# Mutating a nanobody against a fungal profilin

The target is profilin from Mortierellaceae.

Target sequence: MTWESQIDELTGTGKVLAAAFYGHKGDILATSPGVTVGPTEVEKLVAAFNDDSDAISNGLYLEGTKFQYINNKDGVLQARDKESKSGMVCVLTKQSILVGFCEDDRIDNCLEAVKKTGDSLRALGK

Starting nanobody, numbered sequentially along the chain: QVQLQESGGGLVQAGGSLRLSCAASGNTSSVKPMGWYRQAPGKEREFVAAISVSGYTNYADSVKGRFTISRDNAKNTVYLQMNSLKPEDTAVYYCASNIRGYWGQGTQVTVSS

All structures and changes in binding described here are predictions, not measurements.

1. K32R leaves predicted binding about the same. In CDR1 of the binder, Lys32 forms a salt bridge with target Glu83. Arginine pairs instead with target Asp81 and rests against Ser84. One ion pair replaces another, which may explain the even result. The starting design remains the running best.

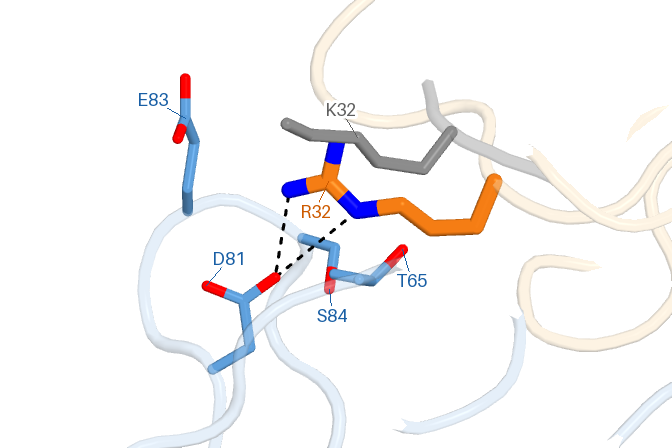
K32R beside target Thr65, Asp81, Glu83 and Ser84, with the old side chain in gray, the new one in orange and target residues in blue. In every panel, a dashed line is a polar contact in that particular model; the discussion ignores those that don't recur across predictions.

2. G101M, in CDR3, is predicted to improve binding. Neither the glycine nor the methionine makes a steady contact with the target in these models, so the contacts do not explain the gain. Replacing glycine restricts the backbone, and a less flexible loop is one possible cause. This variant becomes the running best.

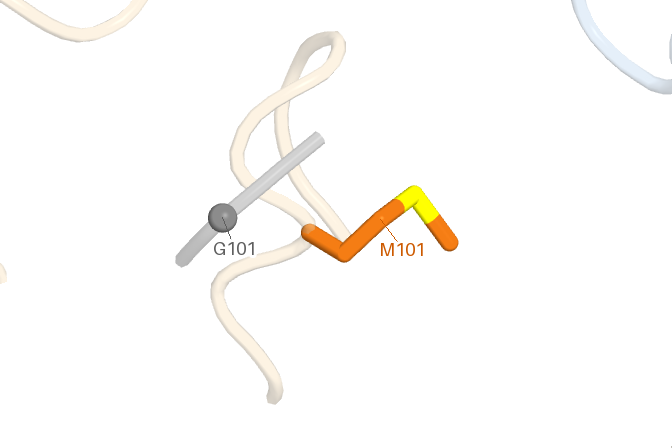
G101M, with no target residue near enough to be drawn.

3. P33R is predicted to destabilize the complex severely. The binder's Pro33, in CDR1, packs against target Glu63. Although arginine might seem a natural partner for that glutamate, the variant cannot be placed on the target with confidence. The compact, rigid proline probably supplies a fit that a long, flexible side chain cannot, and it is retained.

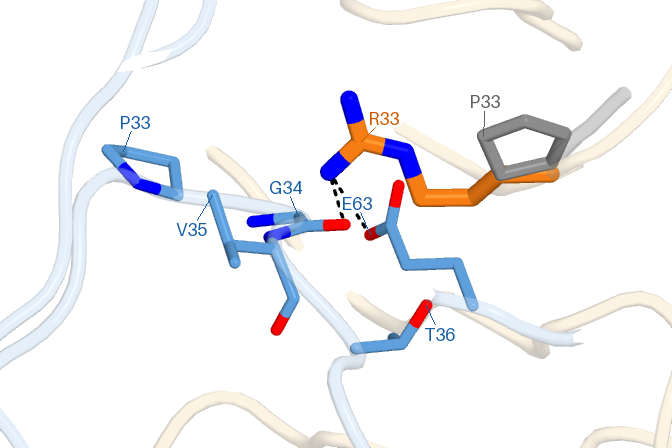
P33R with target Pro33, Gly34, Val35, Thr36 and Glu63.

4. S29I underperforms in silico. Ser29 of the binder's CDR1 only grazes target Glu83, and with isoleucine there is no reliable model of the complex to inspect. A bulky hydrocarbon may be poorly suited to a position beside a carboxylate. The running best keeps its serine.

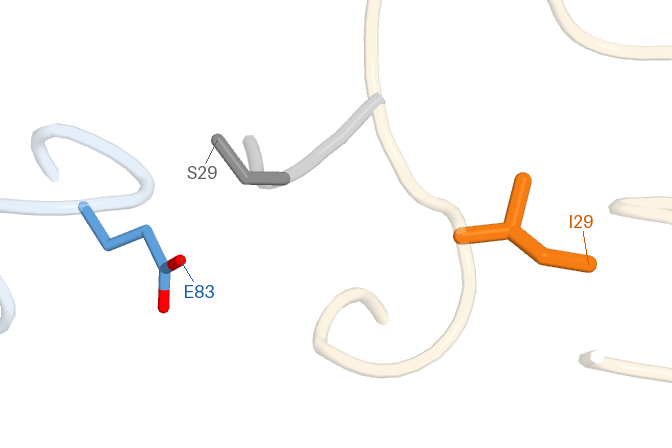
S29I near target Glu83, with the variant superposed on the earlier design's pose.

5. With I99E, the nanobody is expected to be a stronger binder. Ile99 in CDR3 packs against Leu17, Ser86 and Phe101 on the target's strands. Glutamate keeps the Phe101 contact and exchanges the others for Ala18, although its charge lies close to the like charge of target Glu63. Elsewhere, binder Lys32 gains packing against target Glu83, and binder Asn98 forms a hydrogen bond to the backbone of target Ser84. Better seating of the loops may outweigh the repulsion. I99E joins G101M in the running best.

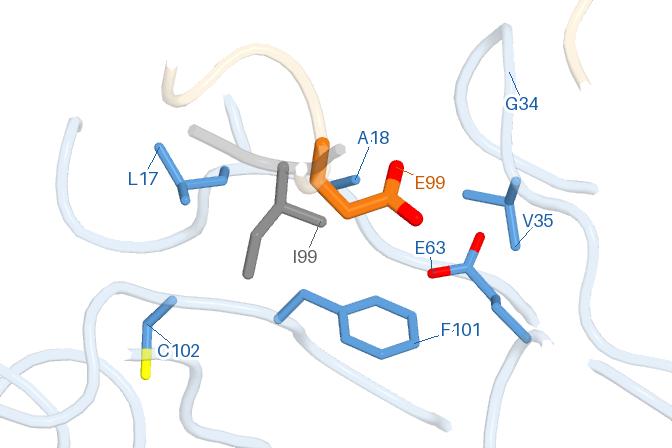
I99E among target Leu17, Ala18, Gly34, Val35, Glu63, Phe101 and Cys102.

6. S30D is expected to hurt considerably. The binder's Ser30, in CDR1, lightly touches target Glu83 and Ser84, whereas aspartate makes no steady contact. The disturbance spreads along the loop: binder Ser29 and Lys32 lose their packing against Glu83, and the Lys32 salt bridge breaks. Repulsion between the two acids could contribute to this retreat. The mutation is discarded.

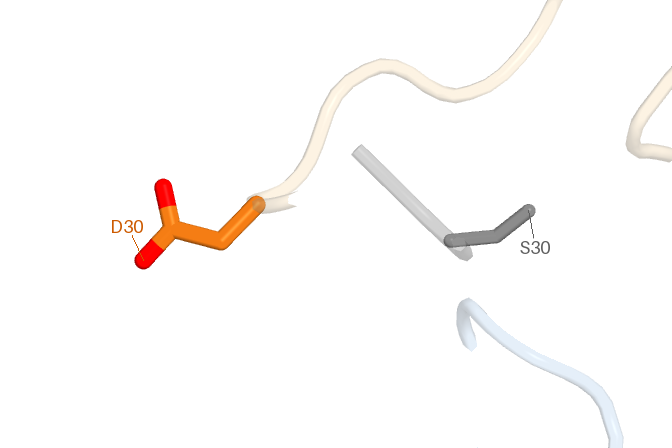
S30D, with the old binder superposed on the new pose and no target residue within drawing range.

7. I51Q, in CDR2, is predicted to impair binding greatly. Isoleucine and glutamine both just brush target Thr36, so the contacts offer no explanation. In nanobodies this isoleucine commonly points into the domain and supports CDR2, and a polar replacement may weaken that support. Ile51 stays.

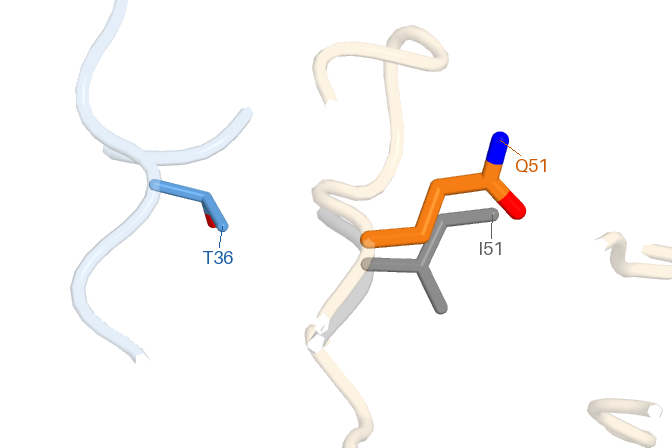
I51Q next to target Thr36.

8. S30T underperforms by a wide margin in silico. Threonine packs against target Glu83, which the binder's serine only grazed, but binder Ser29 loses its packing there and Lys32 loses packing against both Glu83 and target Thr65. Since a neutral residue and an acidic one both disturb the same neighbors, charge cannot be the whole explanation at position 30. The loop appears to need the small size or backbone preferences of serine, which is kept.

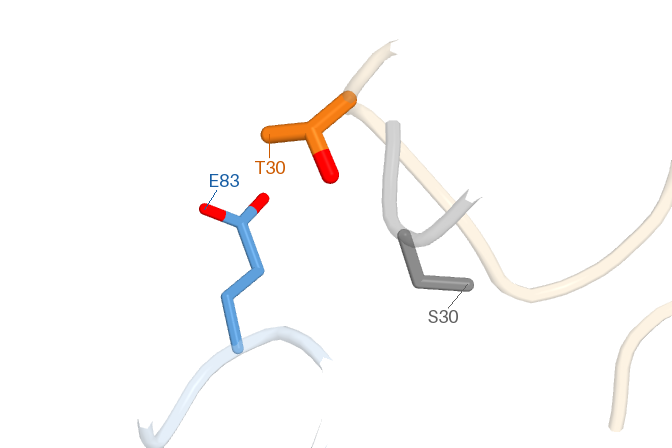
S30T and target Glu83, with the old binder superposed on the new pose.

9. S52N+R100I is predicted to stabilize the complex. In CDR2, Ser52 packs against target Glu63; asparagine keeps this contact, adds packing against target Thr36 and hydrogen-bonds to its backbone. In CDR3, Arg100 gives up a hydrogen bond to the backbone of target Leu17, and isoleucine packs against that leucine instead, a natural pairing of nonpolar residues. There are costs: binder Pro33 loses its packing with target Glu63, binder Val53 loses a backbone hydrogen bond to the same residue, and binder Tyr56 leaves target Val37. The gain cannot be assigned to either mutation alone, and both enter the running best.

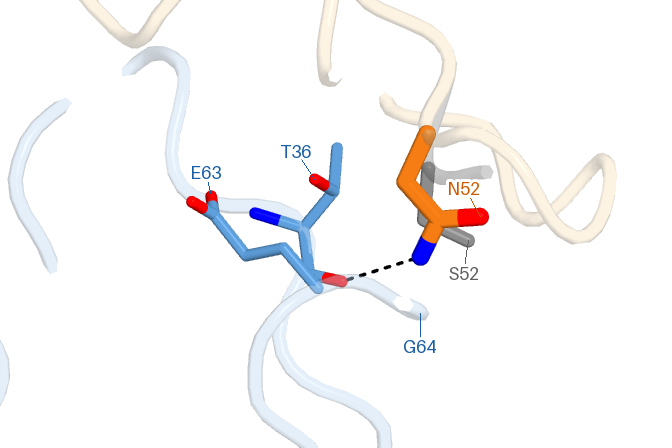
S52N with target Thr36, Glu63 and Gly64.

10. E99L outperforms the running best in silico. Leucine preserves the glutamate's packing against target Ala18 and Phe101, adds Val35 and Glu63, and removes the like charge near Glu63. A largely nonpolar site thus receives a nonpolar side chain. Hydrophobicity alone is evidently insufficient, because the original isoleucine fared worse than glutamate. Shape probably matters too: isoleucine branches next to the backbone, while leucine and glutamate branch farther out, and both reach Ala18. Leu99 is carried forward.

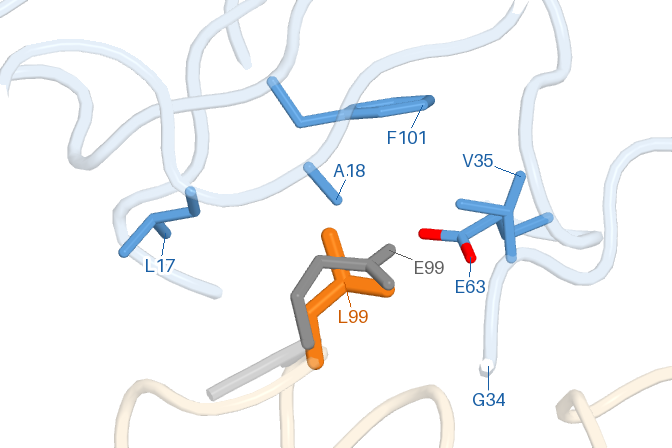
E99L among target Leu17, Ala18, Gly34, Val35, Glu63 and Phe101.

11. M101N is expected to give a much weaker binder. In the running best, the binder's Met101 now lies against target Leu17, Ser86 and Glu103. The shorter, polar asparagine makes only glancing contact with Leu17 and Glu103, and binder Leu99 loses its packing against target Glu63. Methionine's length and nonpolar surface seem to help hold CDR3 on the strands, so it remains.

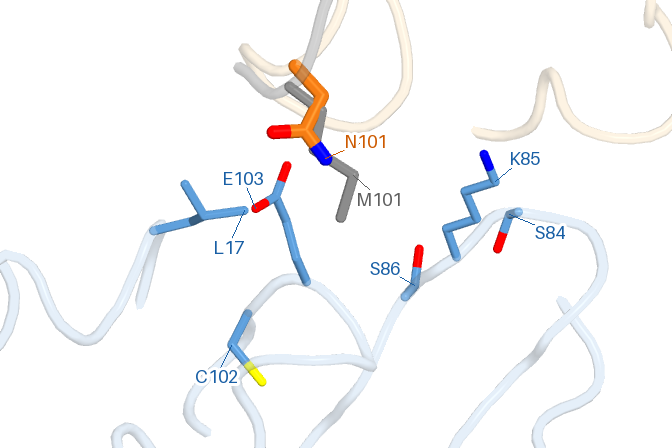
M101N near target Leu17, Ser84, Lys85, Ser86, Cys102 and Glu103.

12. K32R+V53T is predicted to impair binding. The binder's Lys32 packs against target Thr65, Glu83 and Ser84 and forms a salt bridge with Glu83. Arginine bridges both Asp81 and Glu83 but no longer packs against Glu83. In CDR2, Val53 packs against target Gly64, whereas threonine hydrogen-bonds to its backbone. Binder Ser29 likewise trades packing for a hydrogen bond, with target Glu83. The new polar interactions may not repay the lost packing and the cost of shedding water. The earlier neutrality of K32R casts suspicion on V53T, but that mutation is not tested alone. Neither is kept.

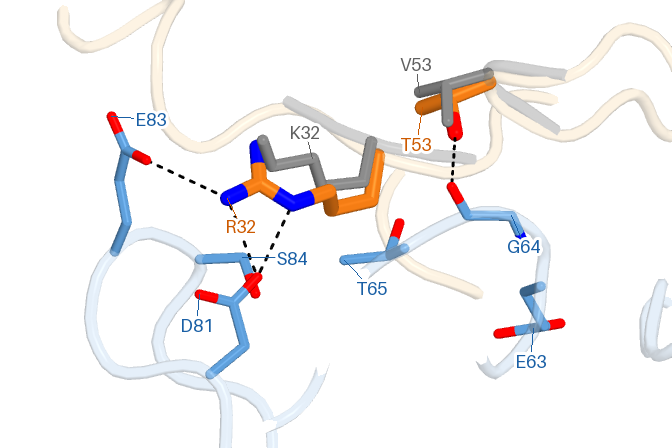
K32R+V53T with target Glu63, Gly64, Thr65, Asp81, Glu83 and Ser84.

13. K32T is expected to hurt. Threonine retains only the contact with target Ser84, giving up the lysine's salt bridge and its packing against Thr65 and Glu83. Binder Ser29 also loses its packing against Glu83. Hydrogen bonds appear between the backbones of binder Val53 and target Glu63, and between binder Asn98 and target Ser86, but do not compensate. Together with the arginine variants, this suggests that position 32 needs both length and positive charge. The lysine is retained.

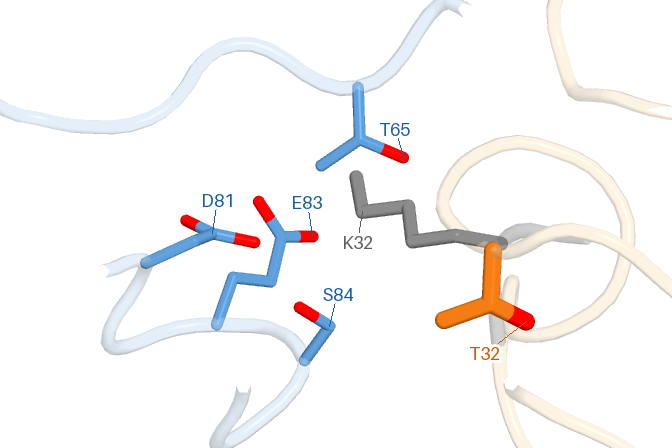
K32T beside target Thr65, Asp81, Glu83 and Ser84.

14. N52T is predicted to destabilize the complex markedly. Threonine still packs against target Thr36 and Glu63 but lacks the asparagine's hydrogen bond to the Thr36 backbone. Although binder Asn58 gains packing against Thr36, Ala50, Tyr56 and Leu99 of the binder lose theirs against target Gly34, Thr36 and Ala18, respectively. The amide therefore appears to position CDR2 in a way that a shorter hydroxyl side chain cannot. The running best keeps Asn52.

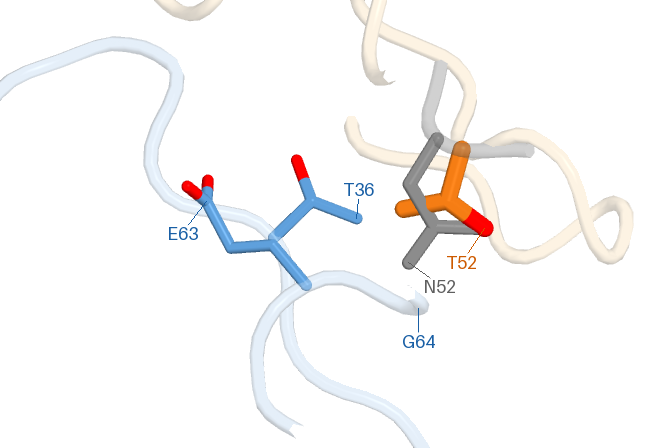
N52T with target Thr36, Glu63 and Gly64.

15. K32R+N58K performs about as well as the running best in silico. Arginine again forms salt bridges with target Asp81 and Glu83 while losing packing against Glu83. In CDR2, Asn58 hydrogen-bonds to the backbone of target Val35. Lysine preserves that bond, adds others to target Thr31 and the backbones of Ser32 and Pro33, and packs against that proline. Meanwhile, binder Ser29 exchanges packing for a hydrogen bond with target Glu83, and binder Tyr56 loses contact with target Gly38. The extra bonds bring no net benefit, perhaps because water satisfies such exposed groups equally well. The pair is not adopted.

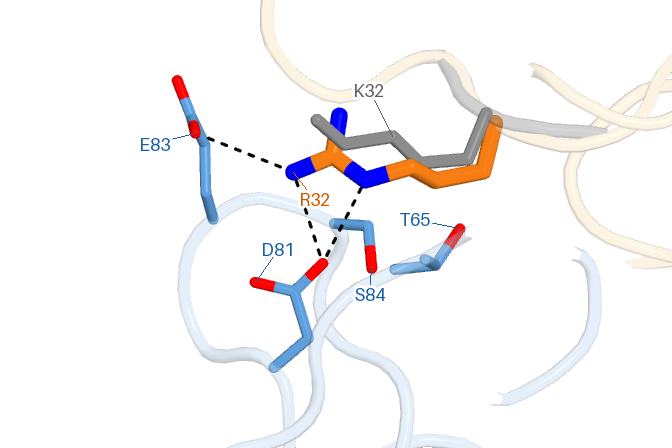
The K32R mutation of this variant, with target Thr65, Asp81, Glu83 and Ser84.

16. N52R is expected to yield a far weaker binder. The binder's asparagine fits against target Thr36 and Glu63 and bonds to the Thr36 backbone, whereas the arginine variant has no dependable binding orientation. As at binder position 33, a nearby glutamate does not ensure that arginine is welcome. It is probably too long for this space, and Asn52 stays.

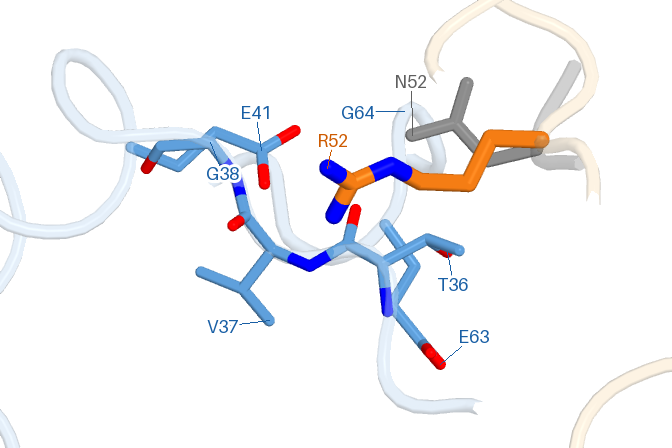
N52R near target Thr36, Val37, Gly38, Glu41, Glu63 and Gly64, with the variant superposed on the earlier design's pose.

17. N27P+K32R, both in CDR1, underperforms in silico. Binder position 27 makes no steady target contact as either asparagine or proline. This time Arg32 forms no salt bridge and keeps only the lysine's packing against target Ser84. Binder Thr28 now packs against target Glu83 and Ser30 hydrogen-bonds to it, while Ser29 loses its packing there. Farther away, binder Val53 regains its backbone bond to target Glu63, but binder Tyr56 and Asn98 lose their contacts with target Gly38 and Ser84. Proline may reshape the loop, although its effect is not isolated. The running best is unchanged.

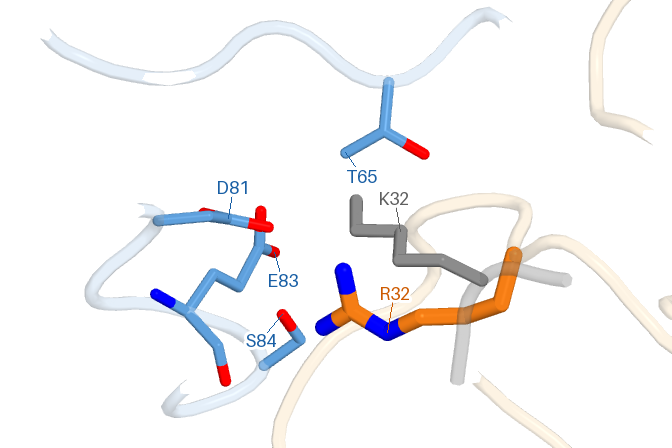
The K32R mutation of this variant beside target Thr65, Asp81, Glu83 and Ser84.

18. L99F is predicted to impair binding severely. In the binder's CDR3, phenylalanine touches the same target residues as leucine: Ala18, Val35, Glu63 and Phe101. The contacts therefore do not account for the loss. The larger, rigid ring may crowd a site that leucine already fills, and the mutation is dropped.

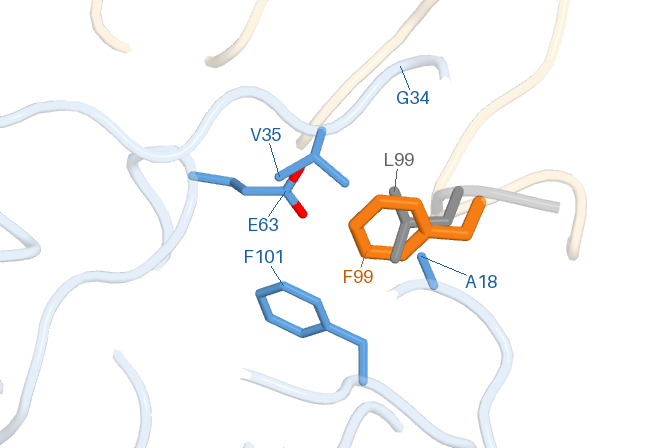
L99F among target Ala18, Gly34, Val35, Glu63 and Phe101.

The best design overall is variant 10, which carries S52N+I99L+R100I+G101M. It is expected to be a much stronger binder than the starting nanobody, and its interface is modelled with confidence.

Final sequence: QVQLQESGGGLVQAGGSLRLSCAASGNTSSVKPMGWYRQAPGKEREFVAAINVSGYTNYADSVKGRFTISRDNAKNTVYLQMNSLKPEDTAVYYCASNLIMYWGQGTQVTVSS

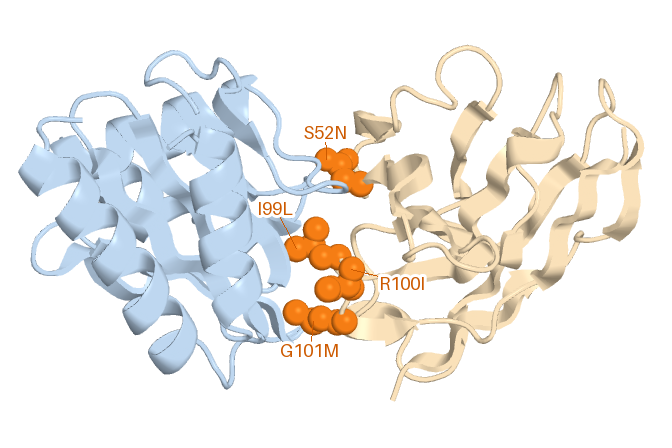
The final complex, with the target in pale blue, the binder in pale orange and the side chains that differ from the start as orange spheres.

On this profilin, the predictions favor a nonpolar CDR3 laid against the target's strands. Binder position 99 is best served by leucine, which packs against target Ala18, Val35, Glu63 and Phe101. Position 101 favors a long, nonpolar methionine across target Leu17, Ser86 and Glu103. Binder Ile100 also covers Leu17, though its separate contribution is unknown, and binder Asn98 bonds to the backbone of target Ser84.

Along the target's loops, the predictions favor asparagine at binder position 52, bonded to the Thr36 backbone. Around it, binder Phe47, Ala50, Val53 and Tyr56 supply packing, and Asn58 bonds to the backbone of target Val35. In CDR1, position 32 calls for a long, positive side chain facing target Glu83, with arginine offering no advantage over lysine. Serines at binder positions 29 and 30, proline at 33 and isoleucine at 51 are best preserved.

The predictions argue against arginine at binder positions 33 and 52, threonine at 32 and 52, larger residues at 29 and 30, polar replacements at 51 and 101, and an aromatic ring at 99. Additional hydrogen bonds and salt bridges are not in themselves expected to help when they displace existing packing.